# Designing a nanobody against a bacterial TfoX N-terminal domain-containing protein

The starting design is a 116-residue nanobody (VHH) that lies across strands and helices of its target, a bacterial TfoX N-terminal domain-containing protein. All structures and outcomes here are computed predictions, untested in the laboratory.

Target sequence: MFGGVGLYRGDLFFAIVARDVLYLKVDDETRGSFERIGSRPFRPYPDRPGSMQYYDVPLAVLEDADDLLRRARGAVAAAQRGGEKKSTRRRR

Starting design: QVQLQESGGGLVQPGGSLRLSCAASGDTFRIVIMGWYRQSPGKQRELVATIIGGAFIDHVYSVKGRFTISRENAKNAWYLQMNSLKPEDTGVYYCHAFLSTGRSSWGQGTQVTVSS

Predicted starting complex, target first:
Amino acid sequence: MFGGVGLYRGDLFFAIVARDVLYLKVDDETRGSFERIGSRPFRPYPDRPGSMQYYDVPLAVLEDADDLLRRARGAVAAAQRGGEKKSTRRRR
Amino acid sequence: QVQLQESGGGLVQPGGSLRLSCAASGDTFRIVIMGWYRQSPGKQRELVATIIGGAFIDHVYSVKGRFTISRENAKNAWYLQMNSLKPEDTGVYYCHAFLSTGRSSWGQGTQVTVSS
């Protein structure tokens, strides 16, 4: 299993760091801005179907602190919106 | 290239305090995320506290209110202030830097032991 780490703001799961890649939570409001820069969703288990709505952060964003902070705040907002609509489910 | 060196670990009584330091050298301007992790015997390494972009701070829930991550702007140093320590906080504490190049760097670790 990968030694990935979840990042939280309070109870809001908004980011993943796995295998030297940062992924940020997206939703319908923010996904397009990640897709436009070529970001792809996190796949926690390559040998299983499915992915999570956490998109990788490319070097260009990592090198731009203001953009990184803006996108990190957007990830928290996306997690907030998702939590307001449904209860968090425990993953197996 | 970034090198990290932790310090400040040691033996402390329950309820006590410690301040861990992480001194960074090399291309420190490339550091975009700094985190403190800990590893207890028989467990996986877990995130304790993180700072993103120098300003966006978060903590693992179990240490919220007791541990504070901070950065000293005039130095290339990050700190973990640990208050109200409990035996379950015992472990090896590592600082970790995620760089703008997409690479990571780990410190060597510093032992924290909370015991009467």
């Amino acid at each position: 299993m990968f030694g990935g780490v979840g990042l939280y703001r309070g109870d809001l799961f908004f980011a993943i760091v796995a295998r030297d890649v940062l992924y940020l939570k997206v939703d319908d409001e923010t996904r397009g801005s990640f897709e436009r820069i070529g970001s792809r969703p996190f796949r926690p288990y390559p040998d299983r179907p499915g992915s999570m709505q956490y998109y990788d952060v490319p070097l260009a964003v990592l090198e731009d602190a203001d953009d990184l902070l803006r996108r990190a705040r957007g990830a928290v907002a996306a997690a907030q919106r998702g939590g307001e609509k449904k209860s968090t489910r425990r993953r197996r | 290239q970034v090198q990290l060196q932790e310090s400040g670990g040691g033996l402390v009584q329950p309820g006590g305090s410690l301040r861990l330091s992480c001194a960074a050298s090399g291309d420190t301007f490339r550091i975009v995320i700094m985190g403190w992790y800990r590893q207890s015997p028989g467990k996986q390494r877990e995130l304790v506290a993180t700072i993103i972009g120098g300003a966006f701070i978060d903590h693992v829930y179990s240490v919220k209110g007791r541990f504070t991550i901070s950065r000293e702007n005039a130095k290339n140093a990050w700190y973990l202030q640990m208050n109200s320590l409990k035996p379950e906080d015992t472990g090896v504490y590592y600082c970790h830097a995620f760089l703008s190049t997409g690479r990571s760097s780990w410190g060597q670790g510093t032992q924290v032991t909370v015991s009467s």

Numbering is sequential along each chain and follows no antibody scheme. In CDR1, binder Val32 rests on target Leu62 and Leu68, and Ile33 on target Leu22. Framework residues Tyr37 and Leu47 cover target Val5, with Leu47 also reaching target Leu7.

In CDR2, Ile52 meets target Phe14 and Leu68, Phe56 lies against target Arg9, Phe14, Ala72 and Val76, and Asp58 sits beside target Tyr8 and Arg9. CDR3 places Phe98 on target Asp20, Val21, Leu22 and Leu62, and Ser100 on target Leu62 and Glu63, while Ser104 hydrogen-bonds to target Asp20.

## The CDR3 rim and the flanks of CDR2

Step 1 combines Gly53Asn and Gly102Arg, and the design scores about level with the start. Binder Gly53 only grazes target Leu69, and asparagine finds no steady partner. Binder Gly102 brushes target Asp20, Leu59 and Leu62, whereas the long arginine lies on Leu59 and hydrogen-bonds to the backbone of target Val57. Binder Val32 loses target Leu62. Neither edit is kept.

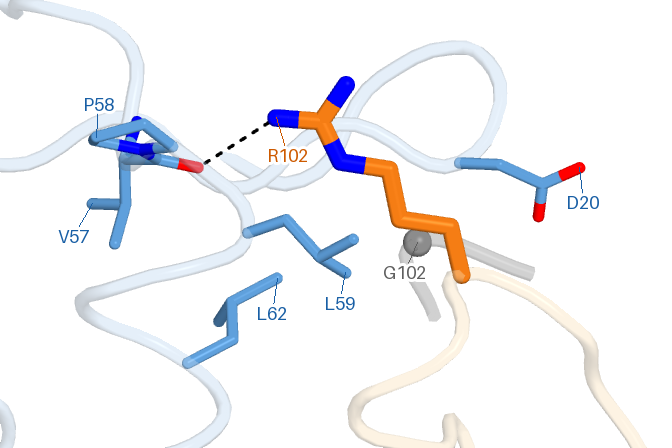
Gly102Arg near target Asp20, Val57, Leu59 and Leu62, with the old residue in gray, the new side chain in orange and target residues in blue. Here and below, any dashes link polar atoms that lie close in one sampled model; a bond that most other predictions lack is treated as absent in the text.

Step 2 tries Gly102Arg alone, leaving the modelled interaction essentially unchanged. Arginine again bonds to the backbone of target Val57, this time leaning on target Leu62. Binder Val32 loses Leu62 and binder Phe98 loses target Val21, which may offset the gain. The starting design remains the current lead.

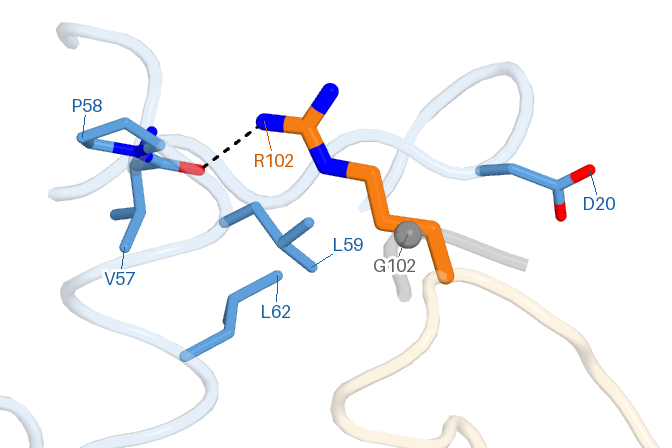
Gly102Arg beside target Asp20, Val57, Leu59 and Leu62.

In step 3, Asp58Tyr with Thr101Trp gives a poorer predicted binder. Binder Asp58 normally touches target Tyr8 and hydrogen-bonds to the backbone of target Arg9, while binder Thr101 skims target Leu59. The variant cannot be placed reliably on the target. Losing the bond or adding two bulky rings could be responsible.

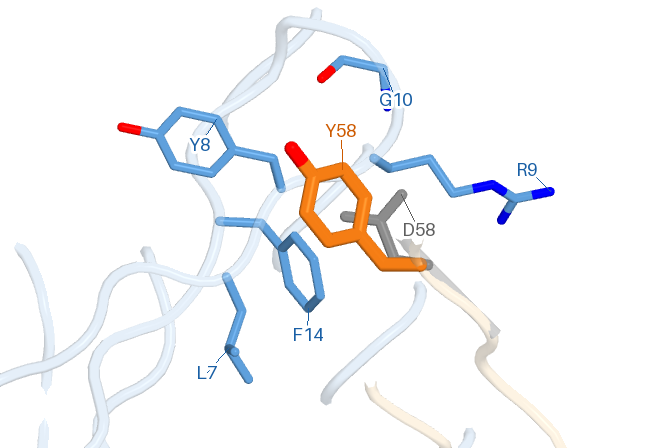
Asp58Tyr near target Tyr8, Arg9 and Phe14, with the variant overlaid on the earlier pose.

Step 4 pairs Gly53Asn with Asp58Asn, and the modelled interaction gets stronger. Binder Asn53 now contacts target Ala65 and Leu69 and bonds to the Ala65 backbone. Binder Asn58 hydrogen-bonds to target Arg9 and sits against Arg9 and Phe14 in place of Tyr8.

Nearby, binder Ile52 gains target Leu69, the backbone of binder Ile57 bonds to target Arg9, and binder His59 pairs backbone to backbone with target Gly10. Binder Val32 loses target Leu62. An amide can donate as well as accept hydrogen bonds, which may help position 58 settle along this strand, though Asp58Asn is never tested alone. Both edits enter the current lead.

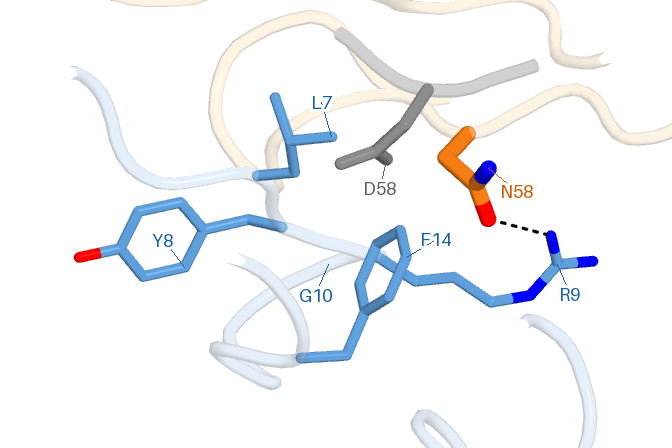
Asp58Asn beside target Tyr8, Arg9, Gly10 and Phe14.

## CDR2 along target Arg9 and Gly10

Asn58Met, in step 5, underperforms badly in silico. Methionine cannot reproduce the amide's hydrogen bond to target Arg9, and no dependable binding mode emerges. Despite target Phe14 nearby, a nonpolar side chain seems insufficient here.

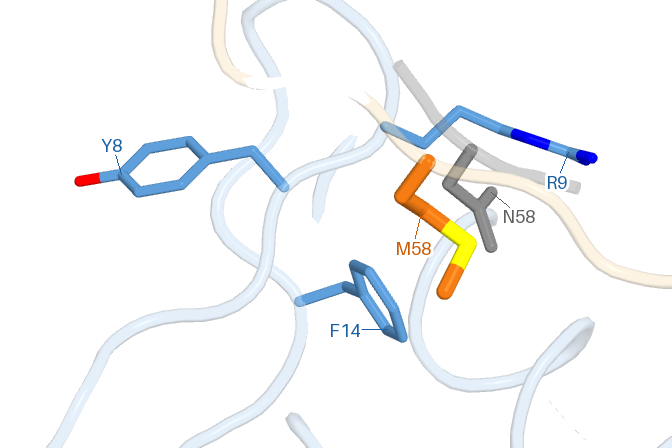
Asn58Met with target Tyr8, Arg9 and Phe14.

Step 6 introduces Phe56Tyr and Asn58Leu and is far inferior by the score. In the current lead, binder Phe56 lies on target Ala72, Arg73 and Val76. Tyrosine brings a hydroxyl to that helical face, while leucine removes the side-chain bond to target Arg9. Either could account for the variant's uncertain placement.

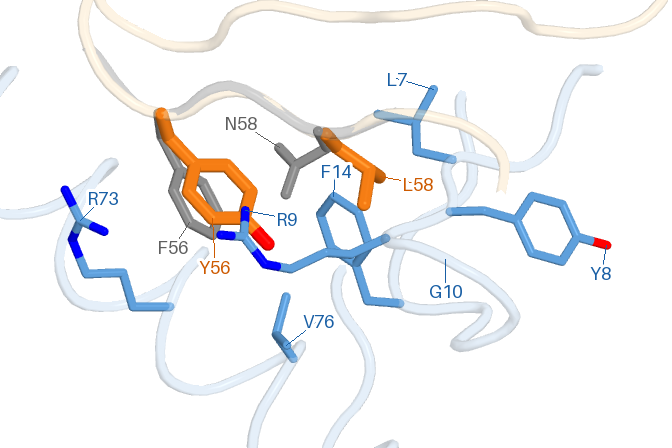
Phe56Tyr and Asn58Leu overlaid on the earlier pose, near target Arg9, Phe14, Arg73 and Val76.

With His59Gln in step 7, the modelled interaction gets weaker. Binder His59 bonds to target Gly10 through its backbone, which glutamine could also supply, yet the variant has no trustworthy pose. The contacts do not explain the loss.

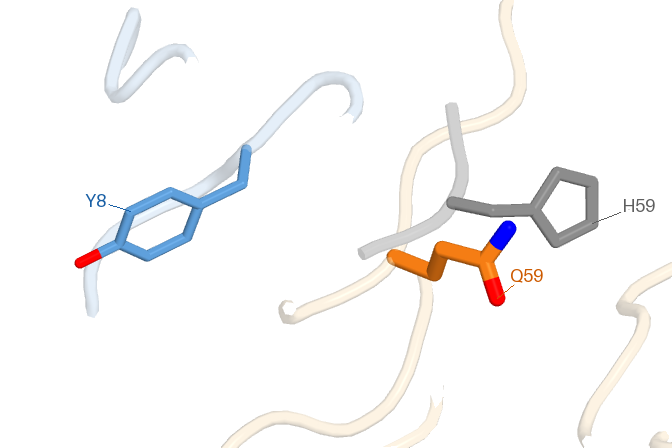
His59Gln near target Tyr8.

## CDR3 around target Asp20, and the neighboring loops

Step 8, Phe98Leu, yields a much poorer predicted binder. The current lead's ring spans target Val17, Asp20, Val21, Leu22 and Leu62, and without it the docking is unresolved. Leucine is hydrophobic too, so this patch probably needs the breadth of an aromatic ring.

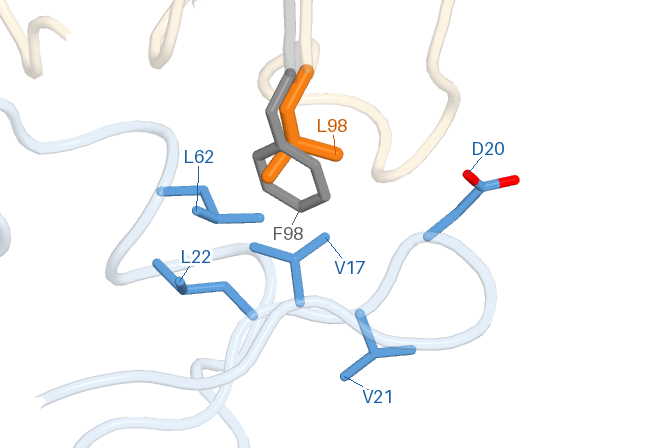
Phe98Leu among target Val17, Asp20, Val21, Leu22 and Leu62.

Step 9 joins Ile33Pro to Phe98Trp, and the variant falls far behind in silico. Both original residues touch target Leu22. Proline may distort the binder's backbone, and tryptophan may be too large for the patch, but no clear pose is available and the two effects cannot be separated.

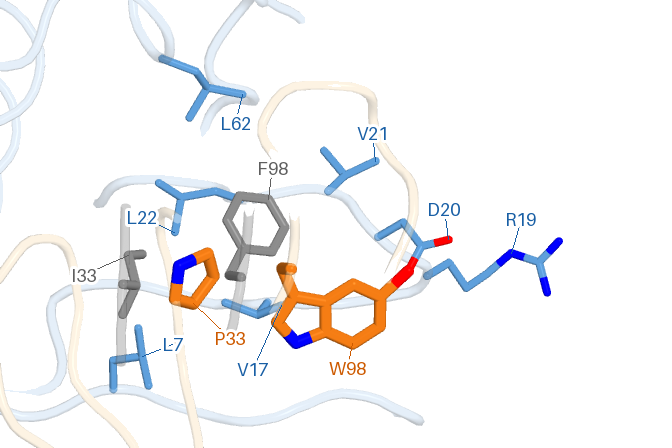
Phe98Trp and Ile33Pro with target Leu7, Val17, Asp20, Leu22 and Leu62.

His59Ser, in step 10, is far inferior by the score. Serine could in principle keep the backbone bond to target Gly10, but the complex is poorly defined. Both replacements suggest that histidine has a role its target contacts do not reveal.

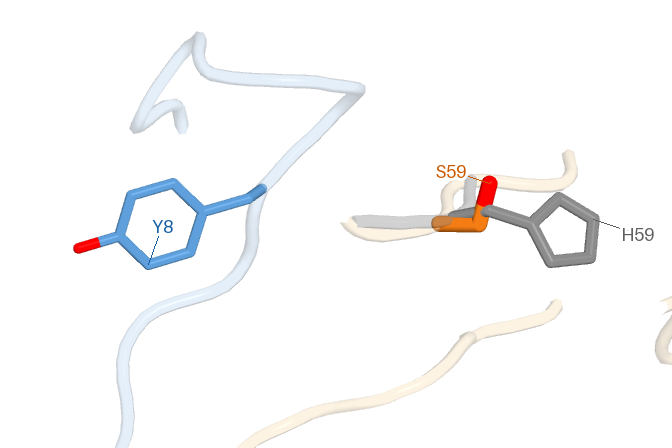
His59Ser near target Tyr8, with the variant superimposed on the earlier pose.

Step 11 makes the edit Gly102Glu, and the modelled interaction gets much weaker. Glycine lies just within reach of target Asp20 and Leu59. A carboxylate there might repel Asp20, although the variant's position is too uncertain to confirm this.

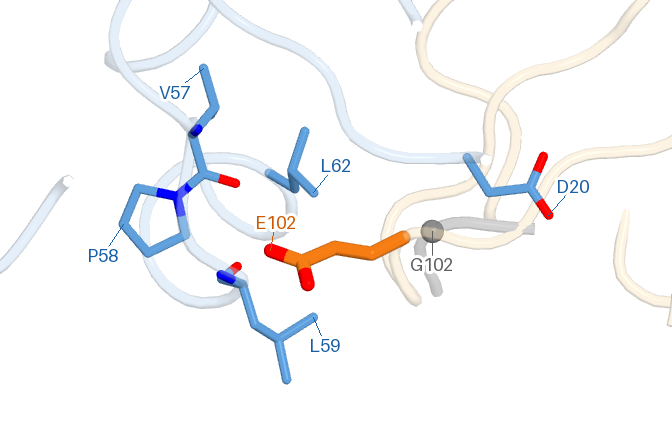
Gly102Glu near target Asp20, Val57, Leu59 and Leu62.

In step 12, Ser104Ala roughly ties with the current lead. Serine hydrogen-bonds to target Asp20, and alanine still does so through its backbone, so the hydroxyl appears dispensable. The edit is not adopted.

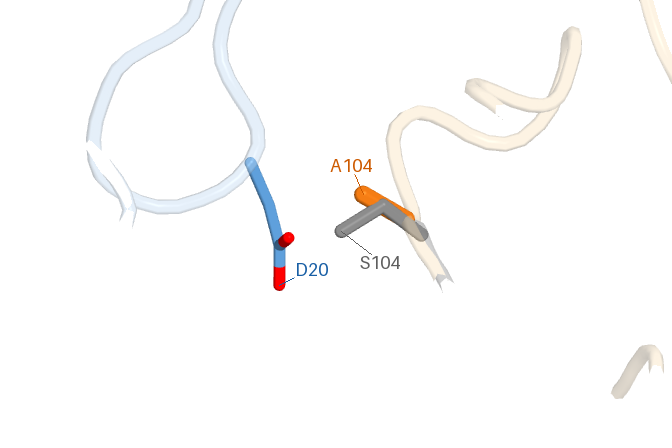
Ser104Ala beside target Asp20.

Step 13 combines Ile33Ser and Asn53Ser, producing a far poorer predicted binder. Binder Ile33 normally covers target Leu22, and Asn53 meets target Ala65 and Leu69. With two short polar side chains the design finds no convincing fit, perhaps because it buries less hydrophobic surface. Neither edit can be singled out.

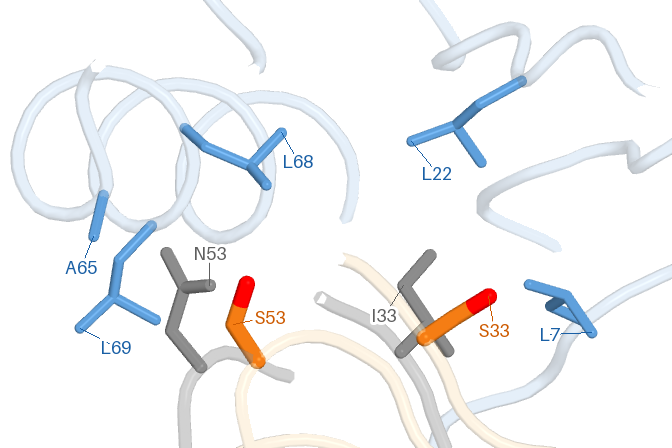
Asn53Ser and Ile33Ser with target Leu22, Ala65, Leu68 and Leu69.

Phe98Tyr and Ser104Glu, together in step 14, underperform by a wide margin in silico. Both original residues contact target Asp20, and the variant's own contacts cannot be read with confidence. Glutamate replaces a hydrogen-bond partner of that aspartate with a like charge, a plausible cause, but this step does not isolate it from the tyrosine.

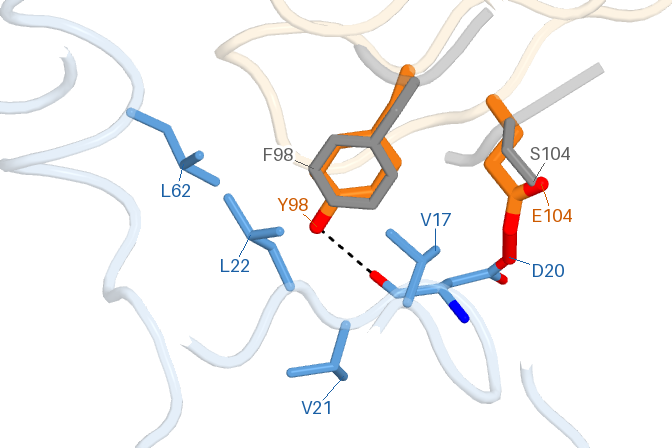
Phe98Tyr and Ser104Glu near target Val17, Asp20, Leu22 and Leu62.

## The CDR2 and CDR3 contact patches

Step 15 applies Ile57Thr to the current lead, still the design from step 4, and is superior by the score. Either residue bonds to target Arg9 through its backbone, and the only new contact is between binder Phe56 and Arg9. Threonine keeps a branched, strand-friendly shape while being more polar, so its benefit may be indirect. The edit is carried forward.

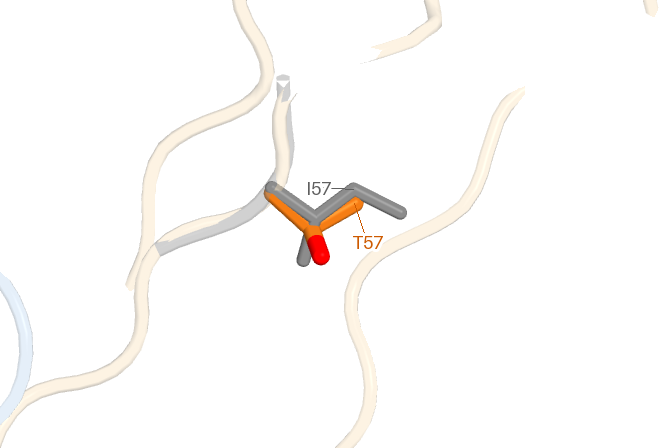
Ile57Thr, with no target residue close enough to be drawn.

Step 16 tests Asn58Phe, which greatly weakens the modelled interaction. The ring cannot replace asparagine's bond to target Arg9 and may crowd target Phe14. No reliable pose results, as with every large replacement tried at this position.

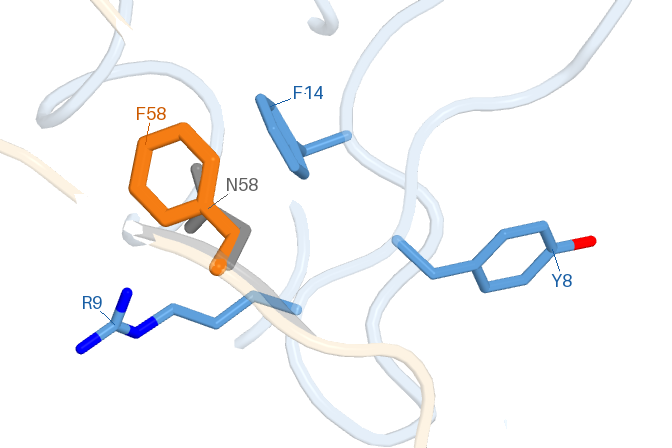
Asn58Phe laid onto the earlier pose, beside target Tyr8, Arg9 and Phe14.

Step 17 brings back Gly102Arg, and the design outperforms the current lead in silico. Where glycine hardly meets the target, arginine bonds to the backbone of target Val57 and rests on target Leu59, while binder Phe98 loses target Val21. Similar contacts bring no gain in steps 1 and 2. The revised CDR2 may make the difference, though the contacts do not show how. Arg102 is kept.

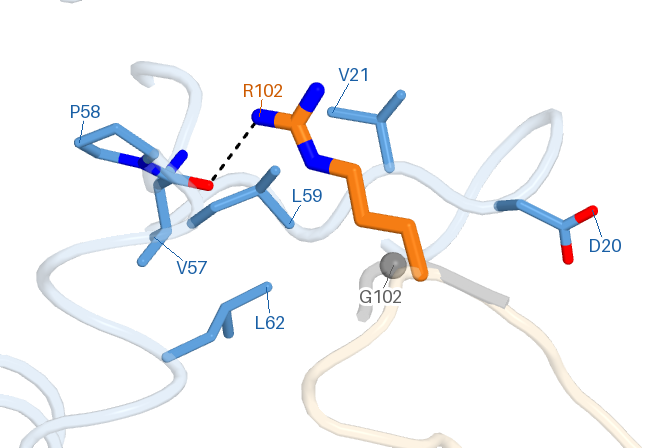
Gly102Arg with target Asp20, Val21, Val57, Leu59 and Leu62.

Phe56Tyr alone, in step 18, makes a much poorer predicted binder. The ring retains target Arg9, Ala72, Arg73 and Val76 and adds Phe14, but other contacts rearrange. Binder Leu47 moves from target Leu7 to Val5, and binder Asn58 gains target Leu7 and Tyr8. Binder Ile33 loses target Leu22, and binder Ile52 loses target Leu68. Accommodating the hydroxyl may therefore cost hydrophobic packing elsewhere.

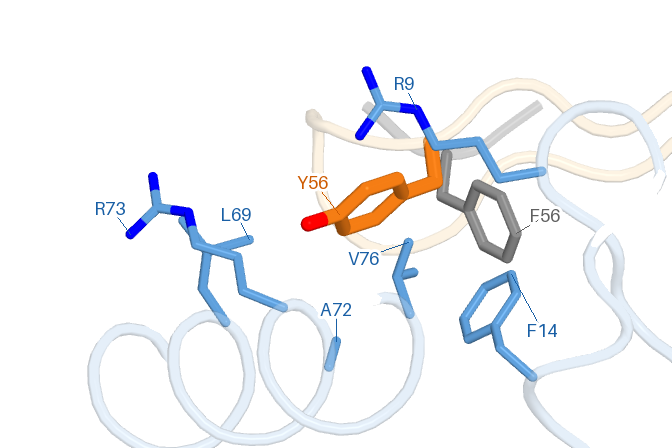
Phe56Tyr near target Arg9, Phe14, Ala72, Arg73 and Val76, with the old binder overlaid on the new pose.

Step 19 couples Asn53Gly with Phe98Tyr, and the modelled interaction gets stronger. Tyrosine keeps the ring's contacts with target Val17, Asp20, Leu22 and Leu62 and adds hydrogen bonds to the backbones of Asp20 and Leu22. Glycine gives up target Ala65 and only grazes target Leu69. Binder Ala55 picks up Leu69, binder Ile52 shifts from Leu69 to target Ala72, and binder Ser104 loses its bond to target Asp20.

The tyrosine's new bonds are a plausible source of the gain, and would point to glutamate as the problem in step 14, but neither edit is isolated here. Both are kept.

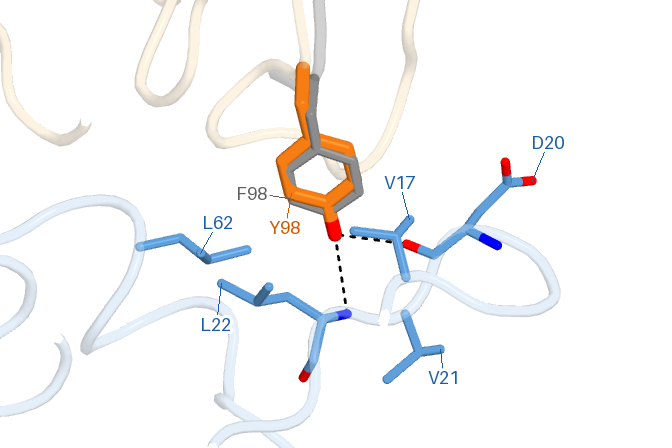
Phe98Tyr among target Val17, Asp20, Val21, Leu22 and Leu62.

## The whole interface

The design from step 19 is the best overall and a far better predicted binder than the start, with a confidently modelled interface. It carries Ile57Thr, Asp58Asn, Phe98Tyr and Gly102Arg, and position 53 is glycine again.

Final design: QVQLQESGGGLVQPGGSLRLSCAASGDTFRIVIMGWYRQSPGKQRELVATIIGGAFTNHVYSVKGRFTISRENAKNAWYLQMNSLKPEDTGVYYCHAYLSTRRSSWGQGTQVTVSS

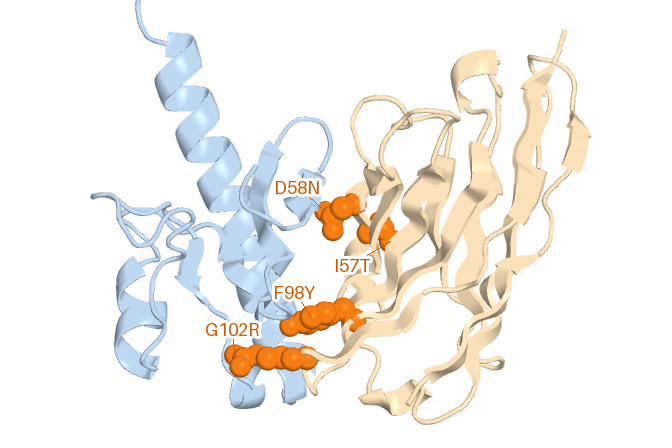
The final complex, with the target in pale blue, the binder in pale orange and side chains that differ from the start as orange spheres.

The predictions favor a binder that covers two hydrophobic patches with aromatic rings and adds hydrogen bonds to the target's backbone. Binder position 56 prefers phenylalanine against the helix bearing target Ala72 and Val76. Position 98 takes phenylalanine or, as in the best design, tyrosine beside target Leu22 and Leu62. Binder Val32, Ile33, Tyr37, Leu47, Ile52 and Ala55 supply the surrounding nonpolar contacts.

Along target Arg9 and Gly10, the favored binder residues are threonine at 57, the compact amide of asparagine at 58 and histidine at 59, with framework Tyr61 also bonding to Gly10. Arginine at 102 reaches the backbone of target Val57, but helps only with the revised CDR2. Position 53 needs no side chain, and 104 tolerates serine or alanine.

The predictions disfavor large hydrophobic residues at binder position 58, tyrosine at 56, leucine at 98, and glutamine or serine at 59. They also argue against acidic side chains near target Asp20 and, on the weaker evidence of paired edits, against tryptophan at 98 and proline or serine at 33.